# Mutating a minibinder against a nuclear transport factor 2 family protein

A tryptophan, the largest of the side chains, marks the site on this nuclear transport factor 2 family protein from Alphaproteobacteria. The binder is a 69-residue minibinder with three helices and a short tail. All structures and binding outcomes here are computed, not measured.

Target sequence: MDLLSRIAAELDCVQLVHEYANRLDAYDHDGFMQLWAEDGVLAMLGTEHRGPAAIRRWLEGREQGMICRHLVTNTVIRPETESSASGSCYTLAFRAGQAADSPPGALVNPTFLVSYRDRFMRDGERGWLLARREVVADLVGPDQMRALLLGARATAS

Starting binder: MEVSKEQIEKMGKQLLNFADYLREKQANGDKDPENAEAIEAVDEVVDDPEKFSALAKEVLIRFIKAIQQ

Structure prediction before any mutation:
């Protein structure tokens, strides 16, 4: 793989990684779907969303009315061939259930720190696309864990 | 949604660790009633394996949904 092709692959795949986060935060579902290969897979803790219909169904199931910010860091892209690459990054997520009328907004701790493990493919017409994203939840915030536990108590009997 | 027995057992361990974390905060002066309620949620079922497993399963299901947000 020549130098220019390798550099182009790295830059394009970094854009995919950041646009994934940006489009989720903006609730831009149509734009989010444009990032994915036709048979792309989003894998989350033992569940898989395979193909456009499944990924869009996941998007439509997201809780609305949230302020979400996904901060992506430690991005590494590893081009393999003219049409394949892998990558990894960390993402720190903040979510709040409301927007304040004035700053500061909601008081919030991070909800999760996740690792992404990614595969990319290059389509001749569409360029580089997400072929697979595996989500690993590395850390959970204590406020988030408490909310999960108290919610589960009400329904587990 | 399908979850495995192994995943449920791992979540159960995390619930015990979380309850211990909250007990340490109480020992250091924490008075948050929600933290006390969370400890109680674990304590009321911890000695009944079937009830504890059911709590862990429901927390796990909610955890999976939450990371999908």
């Amino acid at each position: 793989m020549d130098l220019l092709s390798r550099i182009a692959a790295e830059l394009d795949c970094v854009q995919l990684v950041h646009e994934y986060a940006n489009r989720l935060d903006a609730y831009d579902h149509d734009g989010f779907m444009q990032l994915w290969a036709e048979d792309g897979v989003l894998a989350m803790l033992g569940t898989e969303h395979r193909g456009p219909a499944a990924i869009r169904r996941w998007l439509e199931g997201r809780e609305q009315g949230m302020i979400c910010r996904h901060l992506v860091t430690n991005t590494v892209i590893r081009p393999e061939t003219e049409s394949s690459a892998s990558g990894s990054c960390y993402t720190l997520a903040f979510r709040a259930g409301q927007a304040a009328d004035s700053p500061p907004g909601a008081l919030v701790n991070p909800t999760f720190l996740v690792s992404y493990r990614d595969r990319f493919m290059r389509d001749g017409e569409r360029g580089w696309l997400l072929a697979r994203r595996e989500v690993v939840a590395d850390l959970v915030g204590p406020d988030q864990m408490r909310a999960l536990l108290l919610g589960a108590r009400a329904t587990a009997s | 949604m399908e979850v495995s027995k192994e995943q449920i057992e791992k979540m159960g361990k995390q619930l015990l660790n979380f309850a211990d974390y909250l007990r340490e905060k109480q020992a250091n002066g924490d008075k948050d009633p929600e933290n006390a309620e969370a400890i109680e949620a674990v304590d009321e079922v911890v000695d009944d394996p079937e009830k504890f497993s059911a709590l862990a399963k429901e927390v796990l299901i909610r955890f999976i949904k939450a990371i999908q947000q």

That tryptophan is target W58, and it lies against the binder's tail. Mutations always refer to the binder, and target residues are labelled as such. Each mutant is built on the running best, initially the starting design, and compared with it.

## A38F, E58K and Q69F

Is this mutant something I'd regret ordering, binding-wise?

Prediction: Probably; binding gets worse. F38 in helix 2 gains packing against target M145, R146 and L149, but K58 in helix 3 loosens the contact with target A152 and T155. In the tail, F69 moves to target H70 and F112, giving up hydrogen bonds to target R62 and E63. The losses may outweigh the new packing, and the starting design stays.

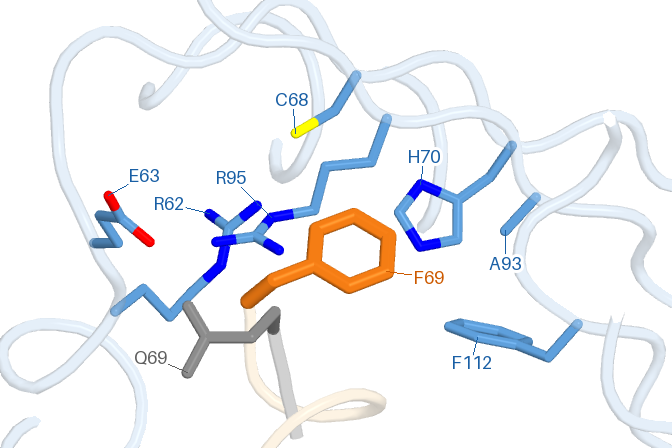
Q69F, with the old side chain gray, the new one orange, and target residues including R62, E63, H70 and F112 blue. These views use one predicted model apiece and draw its polar contacts as dashes; a bond that most other predictions lack is treated as absent in the text.

## E34I, F63W and A66V

True or false: these mutations would boost the binder's affinity for the target.

Prediction: False; affinity stays about level. I34 trades a salt bridge with target R146 for packing on it and target L150. In helix 3, W63 touches target F112 in place of L45, and V66 adds contact with target F112 and Q144. The extra nonpolar contact perhaps only offsets the lost charge pair, and nothing is kept.

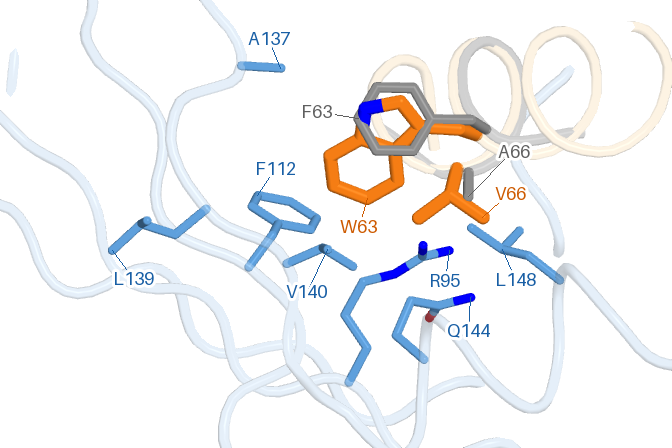
F63W and A66V beside target R95, F112, V140, Q144 and L148.

## E34A, E44Q and I64A

Will this trio let the binder engage the target more strongly?

Prediction: No, about as strongly. Helix 2 loses salt bridges from E34 to target R146 and from E44 and E40 to target R153, while A64 still reaches target L45. These charge pairs seem dispensable, perhaps because water competes for them. The running best is unchanged.

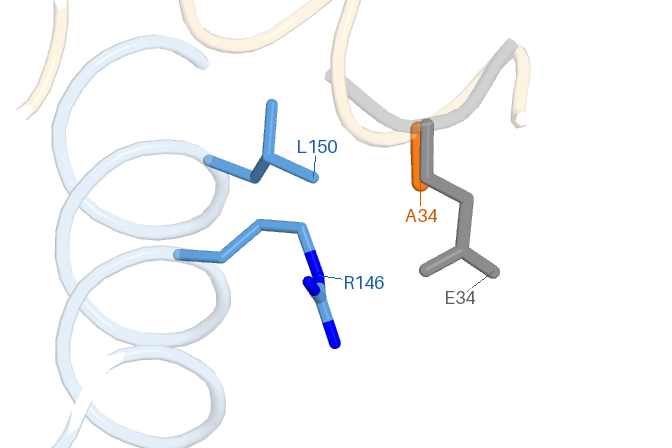
E34A near target R146 and L150.

## F18Y, V42A and A54Q

True or false: this mutant would outperform the running best in binding the target.

Prediction: False, the two would roughly tie. Y18 in helix 1 preserves the ring's packing, and its hydroxyl adds hydrogen bonds to the backbone of target P142 and R146. A42 lets go of target L149, and position 54 makes no lasting contact either way. Gain and loss may cancel, and none is carried forward.

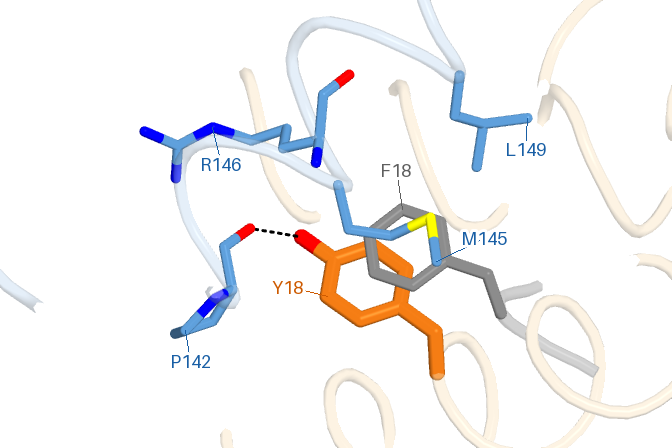
F18Y beside target P142, M145, R146 and L149.

## F18R, E37W and R62G

Would I regret ordering this one, binding-wise?

Prediction: Very probably; binding gets far worse. R18 only grazes target P142 and M145, where the phenylalanine packs well, and a positive charge is a poor match for that nonpolar patch. W37 cannot form the salt bridge with target R153. G62 loses the packing on target G151 and A152 and the hydrogen bond to the former. Any of these could be responsible, and the mutant is dropped.

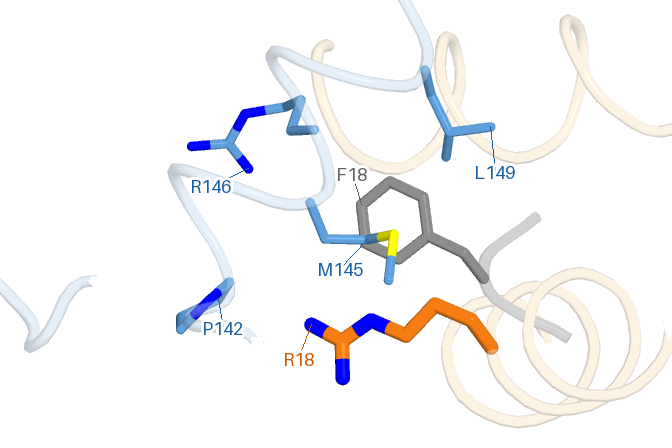
F18R with target P142, M145, R146 and L149.

## Q7Y, L55V and Q69E

True or false: this set would raise the binder's affinity.

Prediction: False; affinity stays about level. Y7 in helix 1 gains packing on target L45 and G46, while the shorter V55 pulls back from target L149 and A152. E69 forms a salt bridge with target R95 but sits near the like charge of target E63. The trades appear to balance, so the starting design remains.

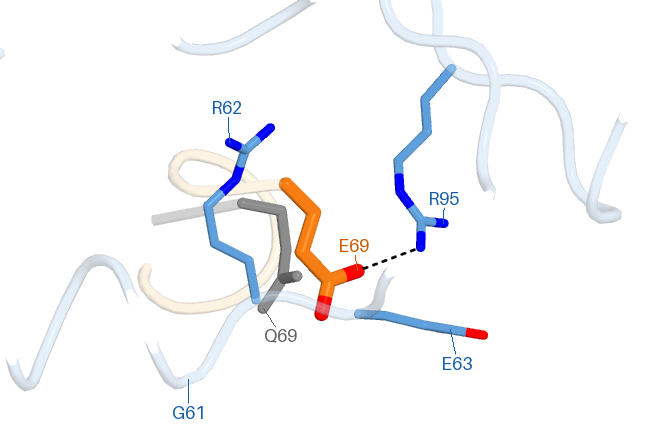
Q69E among target R62, E63 and R95.

## E37Y, V59Y and R62Y

Will three tyrosines let the binder engage the target more strongly?

Prediction: No, far less strongly. The model cannot place this mutant reliably, so its contacts are unknown. The original residues all lie against the target helix running from L149 to R153, and bulky rings may not fit there, especially in place of the small V59. The mutant is discarded.

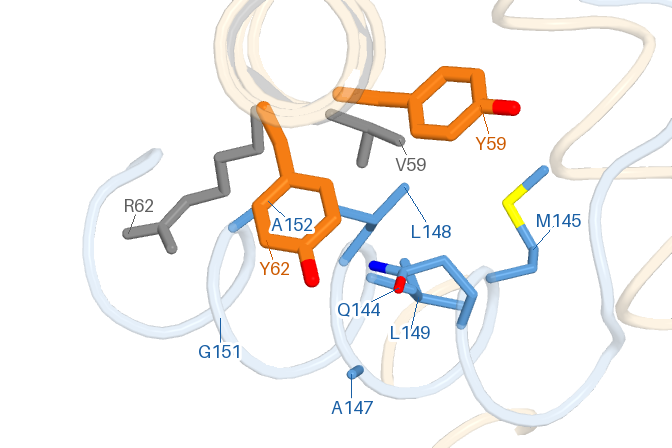
V59Y and R62Y laid onto the earlier design's pose, near target L148, L149, G151 and A152.

## E44Q, L55F and F63H

True or false: this mutant would bind better than the running best.

Prediction: False, it would be about a tie. Q44 holds target R153 by a hydrogen bond instead of a salt bridge, and F55 extends its packing to the same arginine. The more polar H63 keeps target V140 and L148 but loses L45 and A137. Position 63 seems to tolerate different rings, and the running best stands.

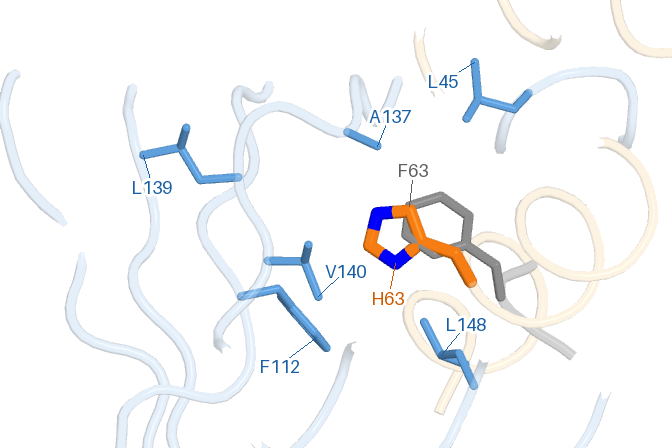
F63H among target L45, A137, V140 and L148.

## E37M, A41V and Q68L

Is this an order I'd regret, as far as binding goes?

Prediction: Not really; binding is essentially unchanged. M37 keeps target L150 but loses the salt bridge to target R153, and V41 touches what the alanine touches. L68 reproduces the glutamine's packing on target M44 and W58, so a greasier side chain seems to add little there. Nothing is adopted.

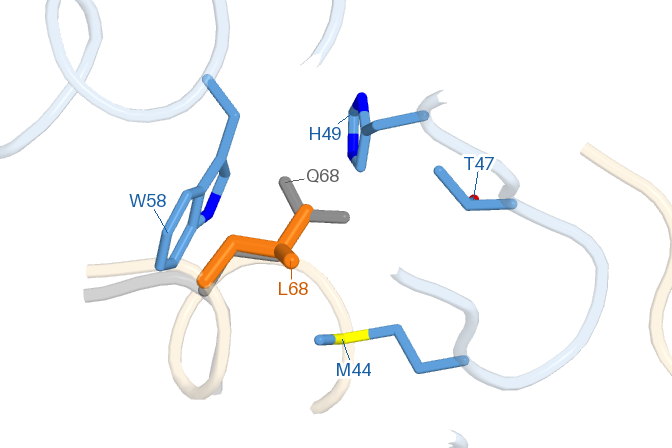
Q68L next to target M44 and W58.

## E34Y, A41E and E44D

True or false: these changes would boost affinity for the target.

Prediction: False; affinity is about the same. Y34 packs on target R146 and L150 instead of forming a salt bridge. E41 adds a hydrogen bond to the backbone of target R153, while the shorter D44 loses hold of that residue. Contacts around these arginines again look interchangeable, and the starting design holds.

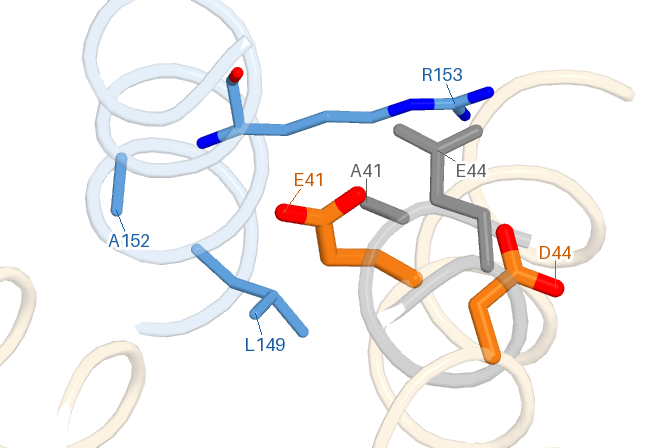
A41E and E44D near target L149, A152 and R153.

## R23K, F63M and Q68E

Will this combination let the binder engage the target more strongly?

Prediction: Yes, far more strongly. M63 keeps target V140 and L148 and exchanges L45 and A137 for F112, perhaps because a flexible chain settles more easily among these nonpolar residues. E68 still packs on target M44 and W58, though without the backbone hydrogen bond to the tryptophan. Position 23 stays off the interface. The contacts do not explain so large a gain or single out one mutation. All three enter the new running best.

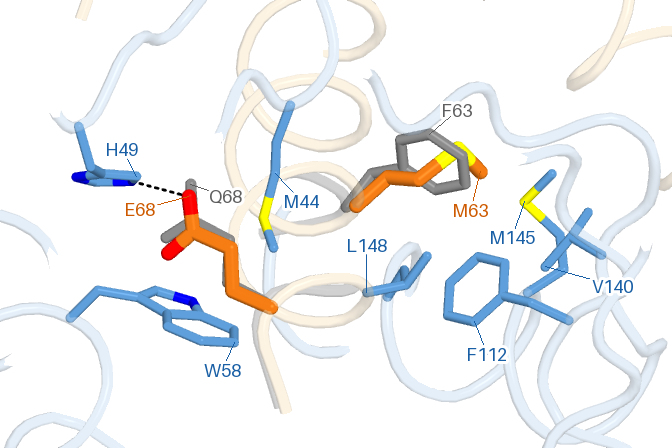
Q68E and F63M with target M44, W58, F112, V140 and L148.

## E40I, E44W and M63V

True or false: this mutant would outperform the running best in binding.

Prediction: False, it would underperform. I40 and W44 both give up salt bridges to target R153 and find nothing in return. V63 touches the same residues as the methionine, though possibly less snugly. Since those bridges have gone before at no evident cost, the valine or the exposed greasy side chains may be at fault. The mutant is set aside.

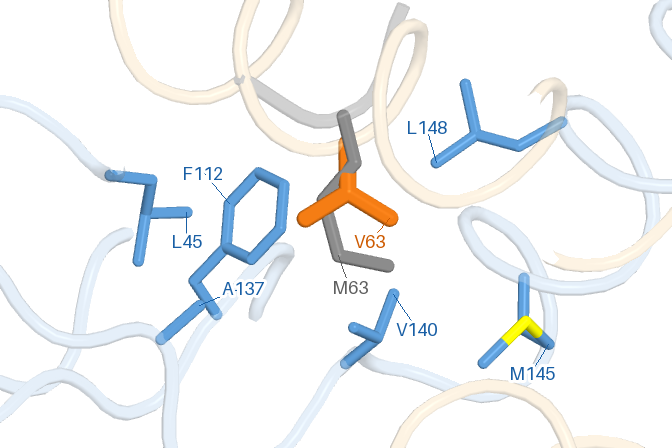
M63V among target F112, V140 and L148.

## Y21N, E58Y and I67V

Would ordering this mutant be cause for regret, binding-wise?

Prediction: Very probably; binding gets far worse. In the running best, I67 packs among target L45, F112, V114, V135 and A137. Valine, one carbon shorter, keeps only target F112, suggesting an underfilled hydrophobic pocket. N21 also loses target P142 and Y58 loses target T155, so the blame may be shared. None is kept.

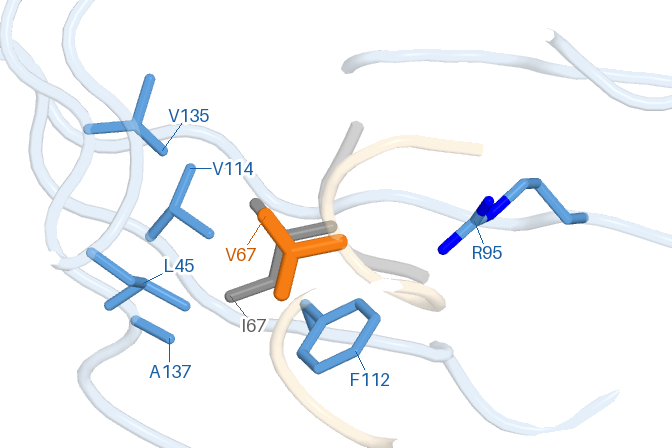
I67V with target L45, F112, V114, V135 and A137.

## Y21L, A38Y and E68D

True or false: this trio would increase the binder's affinity.

Prediction: True, affinity goes up. D68 leaves target W58, hydrogen bonds to target Y20 and Y116, and makes a backbone hydrogen bond to target H70. Tyrosine hydroxyls are good partners for a carboxylate. Y38 packs on target M145, R146 and L149, which the alanine hardly reaches, while L21 loses target P142. Phenylalanine makes the same contacts at 38 in a mutant predicted to bind worse, so the ring alone is no guarantee. All three join the running best.

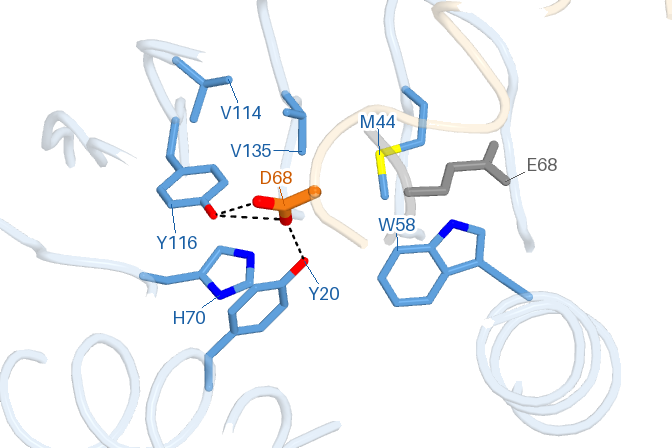
E68D among target Y20, M44, W58, H70 and Y116.

## L21Y, E44K and D68E

Will these mutations let the binder engage the target more strongly?

Prediction: No, less strongly. E68 keeps the hydrogen bonds to target Y20 and Y116 but loses the backbone bond to target H70, as though the extra carbon displaces the tail. Y21 does not regain target P142, and K44 puts a positive charge where the glutamate brushes target R153. The running best keeps D68.

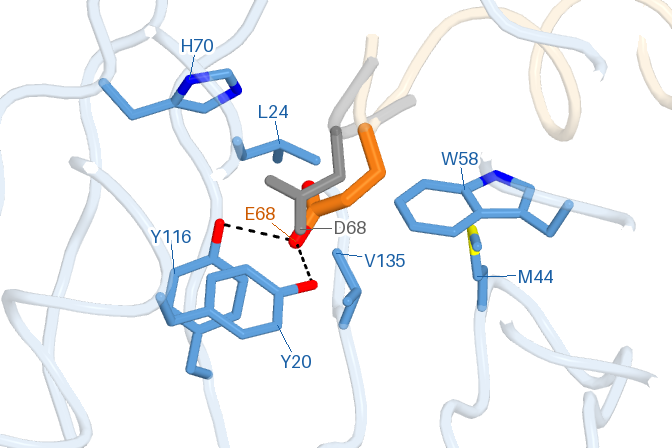
D68E with target Y20, W58, H70 and Y116.

## L15W, F18Q and L60E

True or false: this mutant would beat the running best at binding the target.

Prediction: False, it would fall far short. W15 adds contact with target M145, but the polar Q18 loses the ring's packing on target P142, M145 and R146. E60 forfeits a faint contact with target L45. As with F18R, removing the ring is a plausible cause, though it is not isolated. The mutant is dropped.

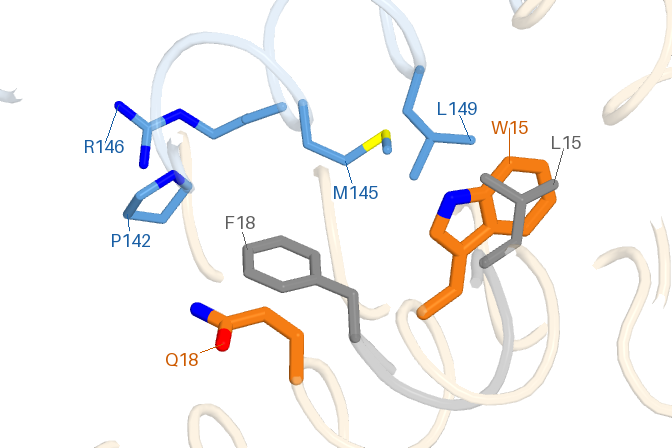
L15W and F18Q beside target P142, M145, R146 and L149.

## N35D, E58K and D68Q

Is this set one I'd regret ordering for its binding?

Prediction: Very probably; binding gets far worse. D35 turns a hydrogen bond with target R146 into a salt bridge. However, K58 slips off target T155, and binder R62 loses its hydrogen bonds to target G151 and T155. Q68, like the equally long glutamate, reaches both target tyrosines but lacks the backbone bond to target H70. Either region could account for the decline, and nothing is carried forward.

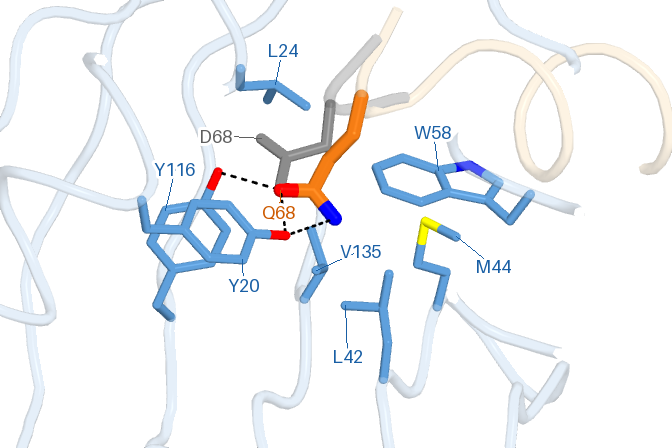
D68Q among target Y20, M44, W58 and Y116.

## F18M, V59S and L60K

True or false: these mutations would boost the binder's affinity.

Prediction: False; affinity goes down. M18 retains target P142 and M145 but loses R146. The small, polar S59 only skims target L148 and L149, where the valine packs, and position 60 stays at the margin. Thinner nonpolar packing is the likely reason, and the running best is retained.

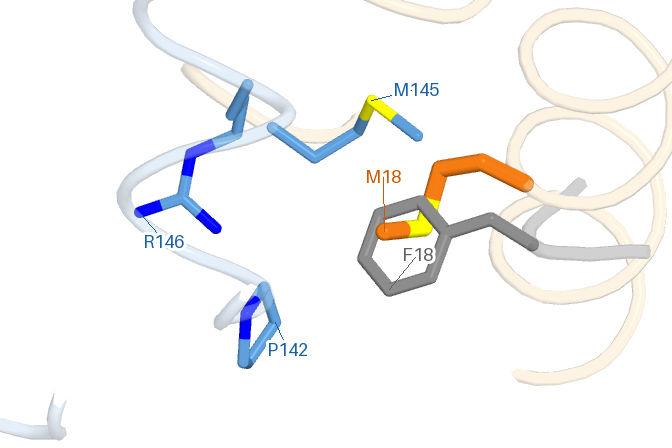
F18M beside target P142, M145 and R146.

## What the target wants from a binder

The best design overall carries Y21L, R23K, A38Y, F63M and Q68D. It is predicted to bind far better than the start, with a confidently modelled interface.

Final binder: MEVSKEQIEKMGKQLLNFADLLKEKQANGDKDPENAEYIEAVDEVVDDPEKFSALAKEVLIRMIKAIDQ

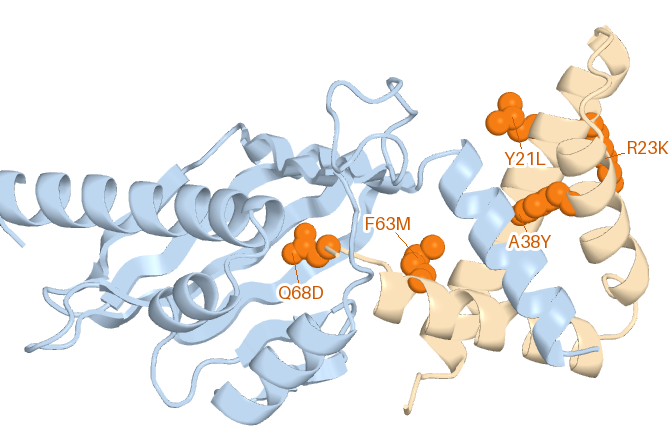
The final complex, with the target pale blue, the binder pale orange and the side chains that differ from the start as orange spheres.

Because mutations come in groups, each preference is an inference. At the binder's tail end, the predictions favor a flexible methionine at 63 against target F112, V140 and L148, and an isoleucine filling the neighboring pocket at 67. At 68 they favor a short aspartate, which pairs with target Y20 and Y116 while the backbone bonds to target H70.

Along the target helix from P142 to T155, they favor an aromatic ring at 18, tyrosine at 38 and a compact nonpolar residue at 59, with E58 and R62 left in place. The salt bridges from positions 34, 37, 40 and 44 appear more negotiable.

The predictions argue against replacing the ring at 18 with a nonaromatic side chain, putting lysine at 58, shortening 67, lengthening D68, or crowding 59 and 62 with large rings.